# Mutating a nanobody against a tRNA methyltransferase

The target was a tRNA methyltransferase from Parageobacillus caldoxylosilyticus, possibly a single domain of it.

Target sequence: MNFYQQLVQQKLKTITPEELVSYSHDYNIPLTVEQAKKILHIARTNKINVFDPQERKKWVKELAKITSPQVAKKANELFLKFVNKK

Starting nanobody, numbered sequentially along the chain: QVQLQESGGGLVQPGGSLRLSCAASGSFFRPILMGWYRQTPGNQRELVATILLRTFTAYADSLKGRFTISRENAENTVYLQMNSLKPEDTAIYYCKYIVLLRNGNVDTYWGQGTQVTVSS

Structure prediction before any mutation:
């Protein structure tokens, strides 16, 4: 069961680009407001489930196009380290 | 390297309230998840409440409305306000942190547990 998936999906509907930038900077992931706008647009349009490995793989590619391969790799690695903890 | 200290447990009458605290100390960069679990004899630990990324709270469905998770502005202490306590809330309550360490690793830490007993 994906305990956090529904919570994240509900918050995704209302989060602003500025809030996303604030979260990313808290964890040393660089992001501009313009990049955050593009990320949120795509995430809301496609209703991406990052907890599904196949959807996450496609999302990481899109994130790399919007930001960079290095930023996308860092974000994905942090996410995977988190979800692999009990 | 990270140590968790729970406090605030004890004996309380039904209908009463308790506030649990969990302070984290040691060397880490930032909490990712802070939360509370509880365990009764013969059962697995069950989720009570969590805060993910400073703002995303989640609660076990059966506890909604009676318990509130919160944190200090300094982000090193998490609280559980428990109101309208019932005998079935009797358990050992554990805090859990998942933290980002300064070296970039992510690790899980548990407190030692604090006993909450709700009895007339």
């Amino acid at each position: 069961m994906n305990f956090y998936q529904q919570l994240v999906q509900q918050k995704l509907k209302t989060i602003t680009p500025e809030e996303l930038v604030s979260y990313s900077h808290d964890y040393n992931i660089p992001l501009t407001v313009e990049q955050a706008k593009k990320i949120l647009h795509i995430a809301r349009t496609n209703k991406i489930n990052v907890f599904d490995p196949q959807e996450r793989k496609k999302w990481v590619k899109e994130l790399a196009k919007i930001t960079s391969p290095q930023v996308a790799k860092k974000a994905n690695e942090l996410f995977l380290k988190f979800v692999n903890k009990k | 390297q990270v140590q968790l200290q729970e406090s605030g447990g004890g004996l309380v009458q039904p209908g009463g309230s308790l506030r649990l605290s969990c302070a984290a100390s040691g060397s880490f960069f930032r909490p990712i998840l802070m939360g509370w679990y509880r365990q009764t004899p013969g059962n697995q630990r069950e989720l009570v409440a969590t805060i993910l990324l400073r703002t995303f709270t989640a609660y076990a469905d059966s506890l909604k409305g009676r318990f509130t998770i919160s944190r200090e502005n300094a982000e090193n202490t998490v609280y559980l306000q428990m109101n309208s306590l019932k005998p079935e809330d009797t358990a050992i309550y554990y805090c859990k942190y998942i933290v980002l360490l300064r070296n970039g690793n992510v690790d899980t830490y548990w407190g030692q547990g604090t006993q909450v007993t709700v009895s007339s």

All structures and outcomes below are computed predictions rather than measurements, and real binding may differ.

## I98V

Ile98, in the binder's CDR3, packed against the target's Phe82 and Lys85. In the prediction, I98V appeared to have little effect on binding, and it was not kept.

Valine, one carbon shorter, still reached both residues, which probably explains the tolerance. Binder Thr108 gained a hydrogen bond to the target's Lys85 backbone, while contacts with Tyr23, Asn28 and Lys86 were lost elsewhere.

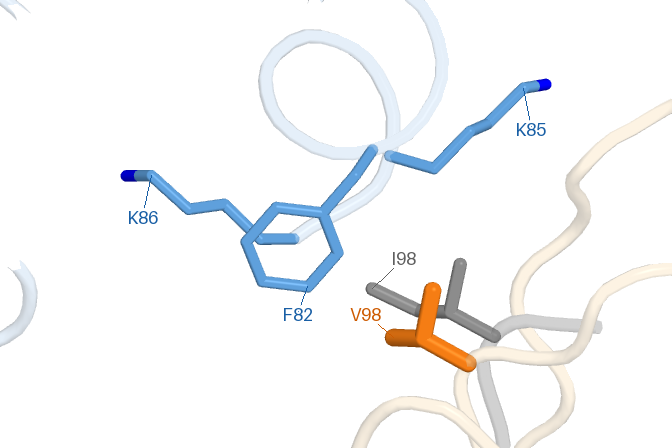
I98V beside target Phe82, Lys85 and Lys86, with the old side chain gray, the new one orange and target residues blue. Here and below, any dashes link polar atoms that lie close in one sampled model; the description keeps to bonds found in a majority of the models.

## R30N, R54N and G104W

Arg30 in CDR1 lay against the target's Asp26 and Tyr27 and hydrogen-bonded to the Asp26 backbone. Arg54 in CDR2 formed a salt bridge with Asp26, bonded to Ser22 and touched Tyr23. Gly104 in CDR3 bonded to Lys81 through its backbone. The triple mutant showed greatly reduced predicted binding and was discarded.

It could not be placed reliably on the target. Losing two positive charges near Asp26 or crowding a glycine site with tryptophan could each have contributed.

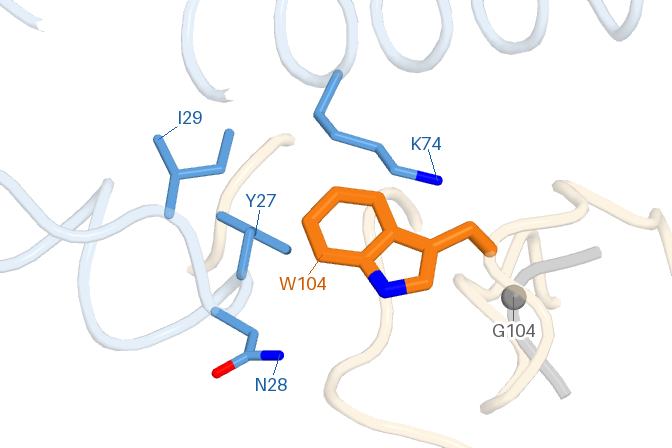
G104W with target Tyr27, Asn28, Ile29 and Lys74.

## L33Y, L53W and N105H

Leu33 in CDR1 contacted the target's Tyr4 and Phe82, Leu53 in CDR2 met Tyr27, and Asn105 in CDR3 only grazed Lys81. The predicted effect of these mutations on binding was strongly unfavorable, and they were dropped.

No dependable arrangement of the complex emerged. Larger rings may not have fitted where the leucines met the target's aromatics, though no single mutation could be blamed.

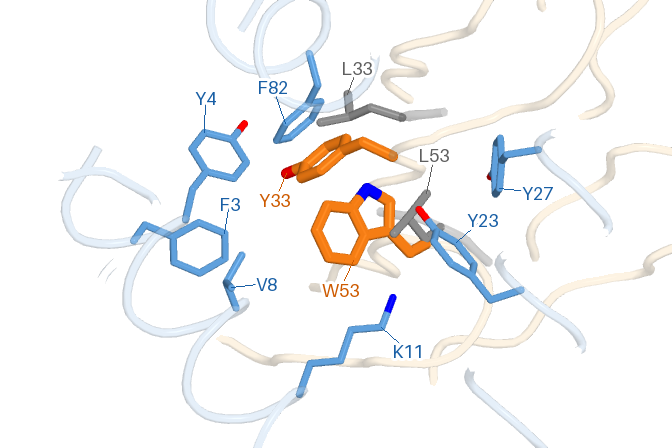
L53W and L33Y among target residues including Tyr4, Tyr23, Tyr27 and Phe82.

## F29Y, I98Q and T108E

Phe29 in CDR1 rested on the target's Asn28. In CDR3, Ile98 covered Phe82 and Lys85, and Thr108 brushed Lys85 and Lys86. The prediction placed this mutant far below the best design so far.

Its position on the target was uncertain. A polar glutamine against Phe82 was one plausible cost, but the other mutations may also have mattered.

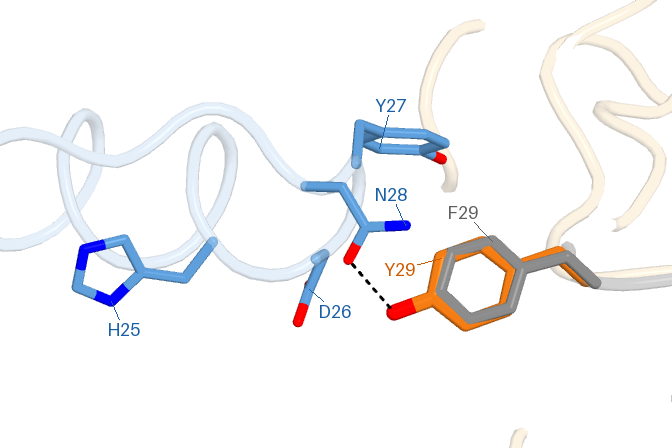
F29Y with target His25, Asp26, Tyr27 and Asn28.

## R30G, L33M and D107S

Binder Arg30 contacted the target's Asp26 and Tyr27, Leu33 sat against Tyr4 and Phe82, and Asp107 in CDR3 formed a salt bridge with Lys85. Together, these mutations appeared to impair predicted binding severely, so the starting design stayed in place.

The model gave no trustworthy complex. Serine could not supply the charge opposite Lys85, and glycine may have loosened CDR1, but these effects were not separated.

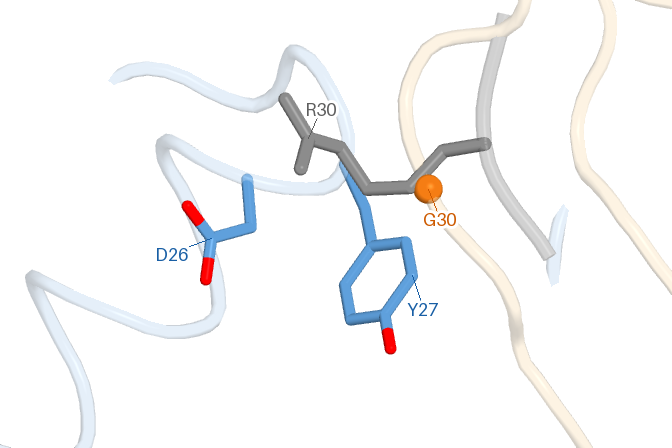
R30G with target Asp26 and Tyr27.

## A58G

Ala58 in CDR2 packed against the target's Phe3. The A58G mutant showed improved predicted binding and became the best design so far.

Glycine made only glancing contact with Phe3 and Leu7, but binder Thr50 now lay against Phe3. Removing the methyl group may have let this part of the binder settle differently around the ring.

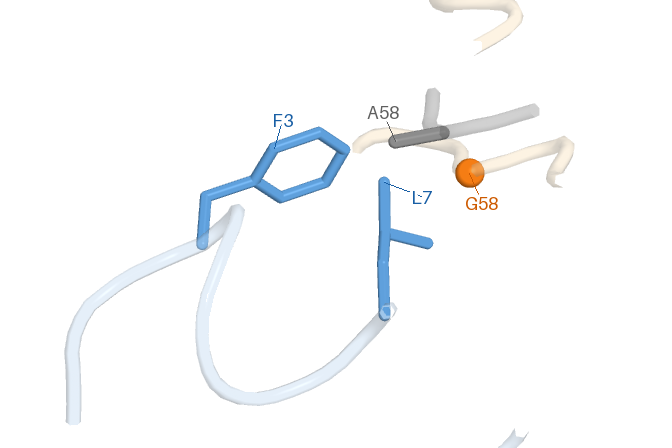
A58G with target Phe3 and Leu7.

## T50M, L52A and V106Q

In the A58G design, CDR2 residues Thr50 and Leu52 touched the target, the first at Phe3 and the second at Leu7 and Phe82. Val106 in CDR3 lay along Lys81 and Lys85, bonding to Lys85 through its backbone. The computed effect on binding was highly unfavorable, and none of the mutations was kept.

The binding geometry could not be established. Trimming Leu52 may have left a hydrophobic gap, although the longer side chains at 50 and 106 were also suspects.

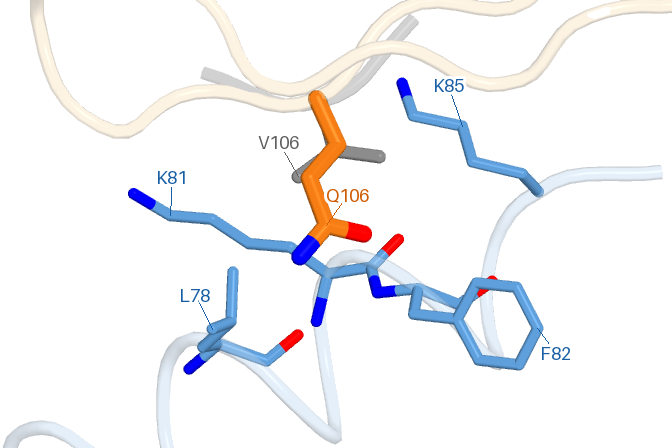
V106Q, overlaid on the earlier design's pose, with target Leu78, Lys81, Phe82 and Lys85.

## L53V

Binder Leu53 now touched both Tyr23 and Tyr27 of the target. Modelling put L53V about level with the best design so far, and leucine stayed.

Valine preserved both contacts, suggesting that a smaller aliphatic side chain was enough for these rings.

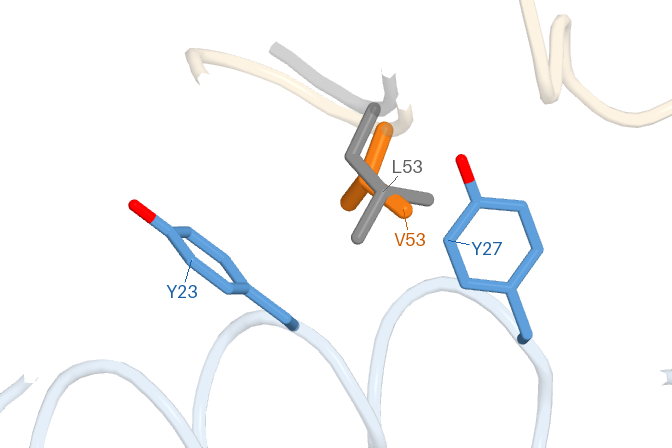
L53V with target Tyr23 and Tyr27.

## R30H

Binder Arg30 leaned on the target's Asp26 and Tyr27, with a hydrogen bond to the Asp26 backbone. R30H appeared to weaken predicted binding sharply and was rejected.

Histidine kept only the Tyr27 contact. Binder Phe29 also lost the target's Asn28, and Arg54 lost Ser22 and Tyr23. This wider disturbance suggested that the rigid ring fitted poorly and displaced its neighbors.

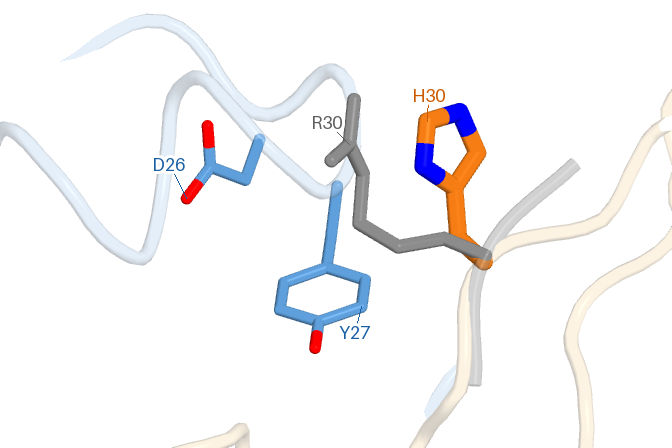
R30H with target Asp26 and Tyr27.

## R30A, F56W and I98V

Binder Arg30 met the target's Asp26 and Tyr27, Phe56 in CDR2 packed against Lys11 and Tyr23, and Ile98 against Phe82 and Lys85. This mutant showed better predicted binding, and all three mutations were carried forward with A58G.

Trp56 retained both contacts, reached Val8 and hydrogen-bonded to Tyr23, which a phenylalanine side chain cannot do. Ala30 touched only Tyr27, now joined there by binder Phe29, so the arginine's bond to Asp26 seemed dispensable. Val98 kept its partners, and the target's Lys85 exchanged a hydrogen bond with Val106 for one with Thr108. I98V alone had been neutral, which pointed toward the other two mutations without isolating either.

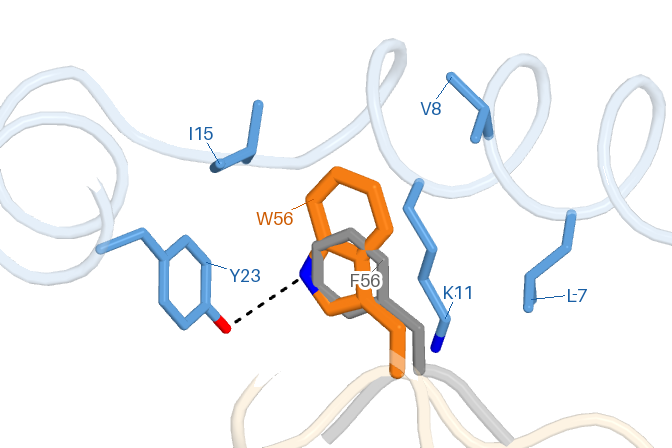
F56W with target Leu7, Val8, Lys11, Ile15 and Tyr23.

## T55D

Thr55 in CDR2 hydrogen-bonded to the target's Tyr23. The predicted effect of T55D on binding was favorable, making this mutant the best design so far.

Aspartate kept the bond and also packed against Tyr23, while binder Lys96 came to rest on the target's Lys86. A carboxylate is a strong acceptor for a tyrosine hydroxyl, which may account for the gain.

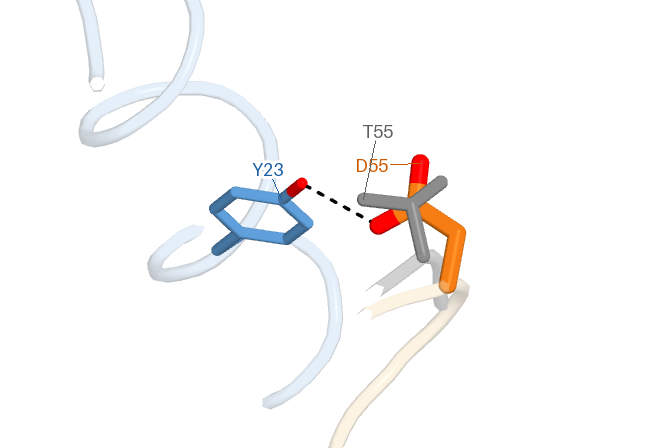
T55D with target Tyr23.

## N105D

Binder Asn105 lay just within reach of the target's Lys81. The prediction placed N105D roughly level with the best design so far, and it was not adopted.

Aspartate remained equally peripheral and formed no salt bridge. An opposite charge probably needed a closer approach to help.

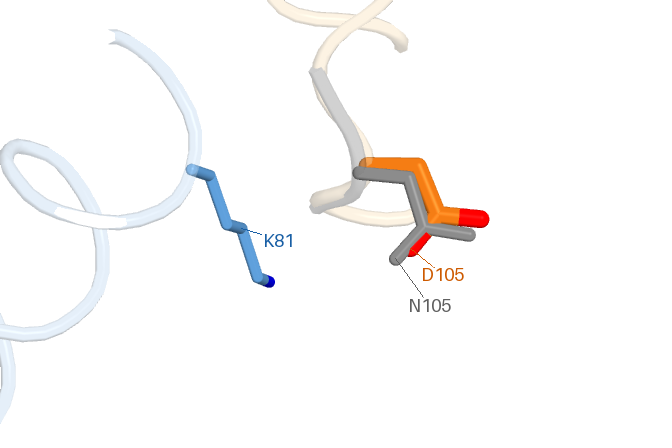
N105D with target Lys81.

## W56M, N105D and D107E

Binder Trp56 contacted the target's Val8, Lys11 and Tyr23, bonding to the last. Asn105 skimmed Lys81, and Asp107 paired with Lys85. These mutations appeared to leave predicted binding about the same and were not retained.

Met56 touched Leu7 and Lys11, Asp105 stayed marginal, and Glu107 preserved the salt bridge. Binder Asp55 gained a salt bridge with the target's Lys11 but approached the like-charged Glu19, and Leu100 reached Tyr27. Some packing on Leu7, Tyr23 and Lys86 was lost elsewhere, so gains and losses may have cancelled.

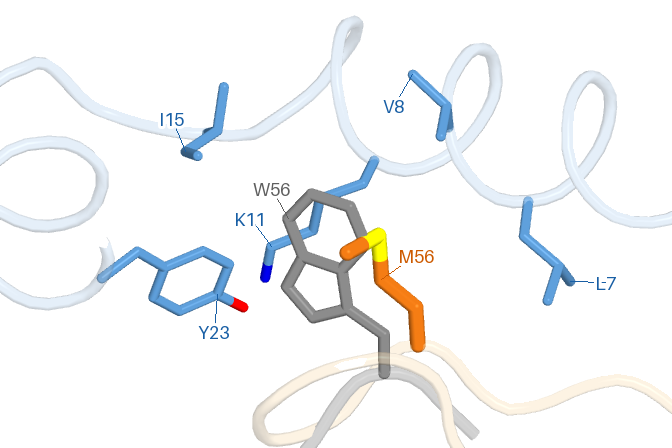
W56M with target Leu7, Val8, Lys11, Ile15 and Tyr23.

## P31N

Pro31 in CDR1 hydrogen-bonded through its backbone to the target's Tyr27. The P31N mutant showed essentially unchanged predicted binding, and proline stayed.

Asparagine made the same bond, presumably because it required no particular side chain. Binder Asp55 lost its packing on the target's Tyr23 without evident cost.

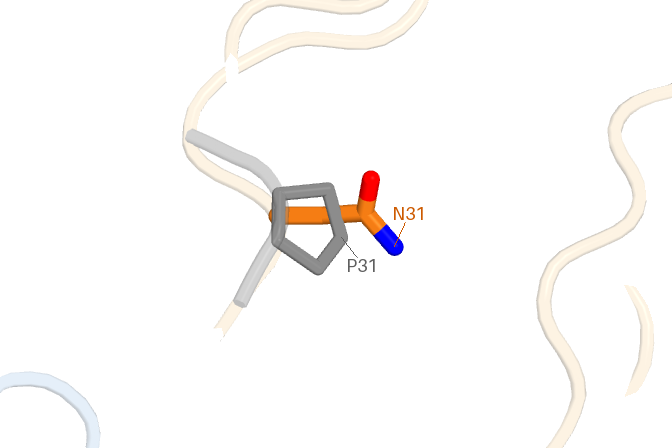
Close-up of P31N, with no target residue near enough to be drawn.

## G58L

Binder Gly58 had only a faint contact with the target's Phe3. The computed effect of G58L on binding was about neutral, and glycine was retained.

Leucine packed on Phe3 while binder Thr50 lost that contact, and Asp55 lost its packing on Tyr23. One way of covering Phe3 seemed to replace another, so small size was not a requirement here.

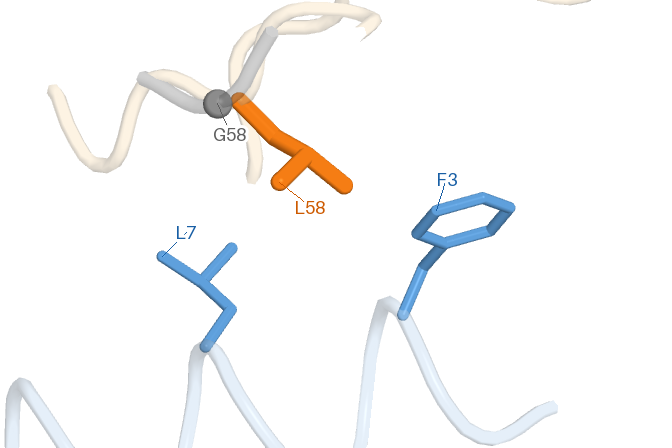
G58L with target Phe3 and Leu7.

## I32L, L53N and R54K

Ile32 in CDR1 touched the target's Tyr27 and Phe82, and Leu53 touched Tyr23 and Tyr27. Arg54 engaged Ser22, Tyr23 and Asp26. Modelling put this mutant far below the best design so far, and it was discarded.

Leu32 kept its contacts and added Leu78, but Asn53 lost Tyr27, and Lys54 made no stable contact. Binder Asp55 and Trp56 both lost their hydrogen bonds to Tyr23. The damage centered on CDR2, suggesting that lysine could not replace arginine's branched hydrogen-bonding group, that position 53 needed to be hydrophobic, or both.

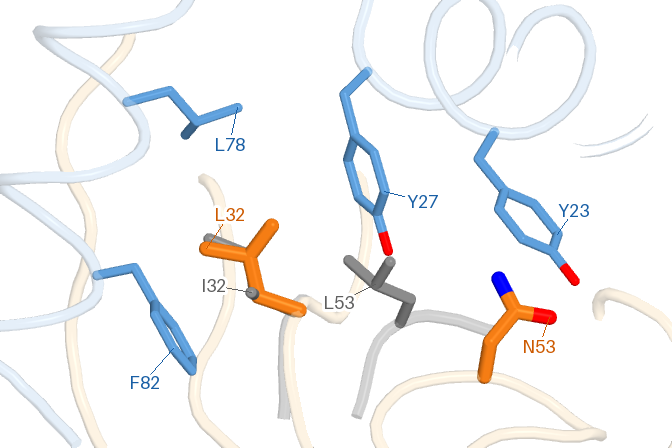
I32L and L53N with target Tyr23, Tyr27, Leu78 and Phe82.

## D55M, W56I and G104D

Binder Asp55 and Trp56 each packed on and bonded to the target's Tyr23, with Trp56 also touching Val8 and Lys11. The Gly104 backbone bonded to Lys81. The combination appeared to impair predicted binding and was dropped.

Met55 touched Lys11 and Tyr23, Ile56 touched Leu7 and Lys11, and Asp104 kept the backbone bond. Binder Leu52, Leu53 and Arg54 each lost a contact. Removing both hydrogen bonds to Tyr23 was a plausible cause, though it was not tested alone.

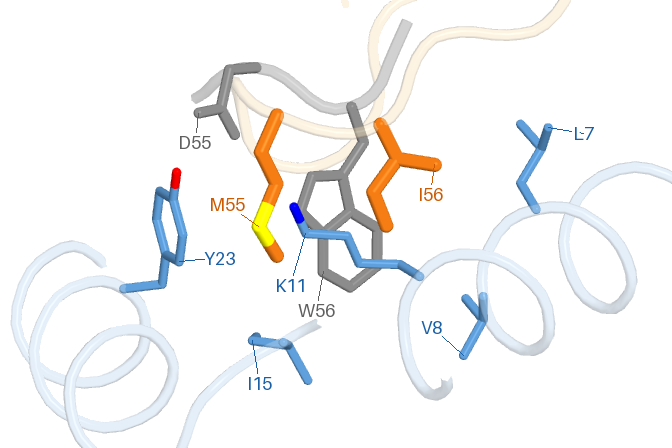
W56I and D55M with target Leu7, Val8, Lys11, Ile15 and Tyr23.

## W56L

Binder Trp56 spanned the target's Val8, Lys11 and Tyr23, with a hydrogen bond to Tyr23. The W56L mutant showed little change in predicted binding, and tryptophan stayed.

Like methionine, leucine settled against Leu7 and Lys11, and some packing elsewhere was lost. Hydrophobic bulk seemed sufficient here, at least while binder Asp55 still bonded to Tyr23.

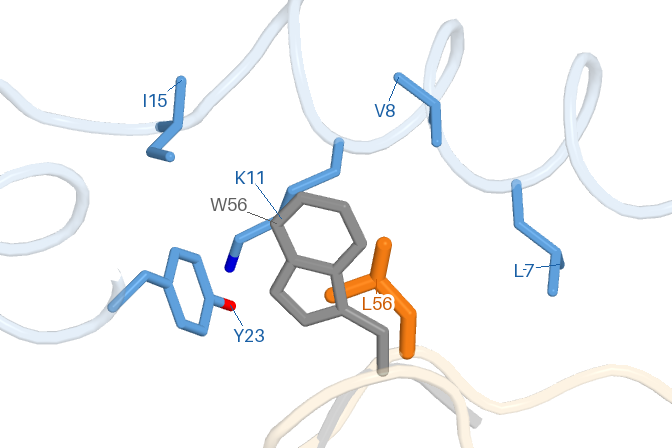
W56L with target Leu7, Val8, Lys11, Ile15 and Tyr23.

## G58Q

Binder Gly58 sat at the edge of the target's Phe3. The predicted effect of G58Q on binding was unfavorable, and it was not kept.

Glutamine touched Phe3 and Leu7 and bonded to the Phe3 backbone. However, binder Thr50 lost Phe3, Lys96 lost Lys86, and Val98 lost Lys85. Since leucine had been tolerated, the polar amide in a hydrophobic patch was a likelier problem than size alone.

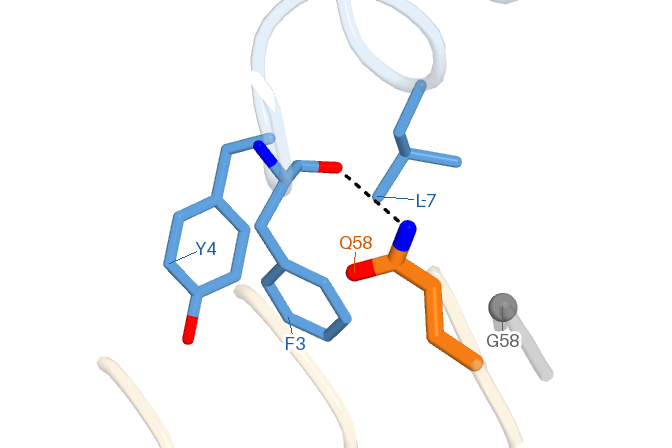
G58Q with target Phe3, Tyr4 and Leu7.

## The final design and the target's preferences

The best design overall carried R30A, T55D, F56W, A58G and I98V. Its predicted binding was far better than the starting nanobody's, and its interface was modelled with confidence.

Final sequence: QVQLQESGGGLVQPGGSLRLSCAASGSFFAPILMGWYRQTPGNQRELVATILLRDWTGYADSLKGRFTISRENAENTVYLQMNSLKPEDTAIYYCKYVVLLRNGNVDTYWGQGTQVTVSS

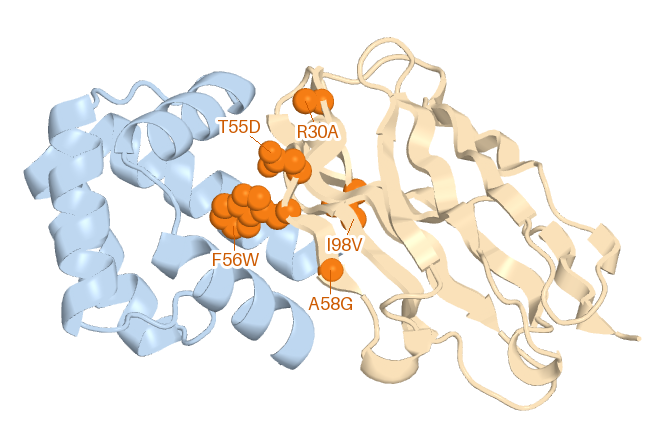
The final complex, with the target pale blue, the binder pale orange and the mutated side chains as orange spheres.

The predictions favored hydrophobic cover for the target's Phe3, Tyr4, Leu7, Tyr27 and Phe82, supplied largely by binder Ile32, Leu33, Leu47, Leu52, Leu53 and Val98. Either leucine or valine served at 53, and isoleucine or valine at 98. Position 56 accepted tryptophan, leucine or methionine. Position 58 did best with glycine, alongside Thr50 on Phe3, or with leucine.

Among polar contacts, the predictions favored Asp55 bonding to the target's Tyr23, Arg54 facing Ser22 and Asp26, and an acidic residue at 107 opposite Lys85, although 54 and 107 were never mutated alone. Binder positions 31 and 104 contributed through their backbones, and alanine sufficed at 30.

The clearest substitutions to avoid were histidine at 30 and glutamine at 58. On weaker evidence from combined mutations, the predictions also discouraged replacing Arg54, stripping both hydrogen bonds from the target's Tyr23, putting large rings at 33 and 53, and placing polar side chains at 53 or 98.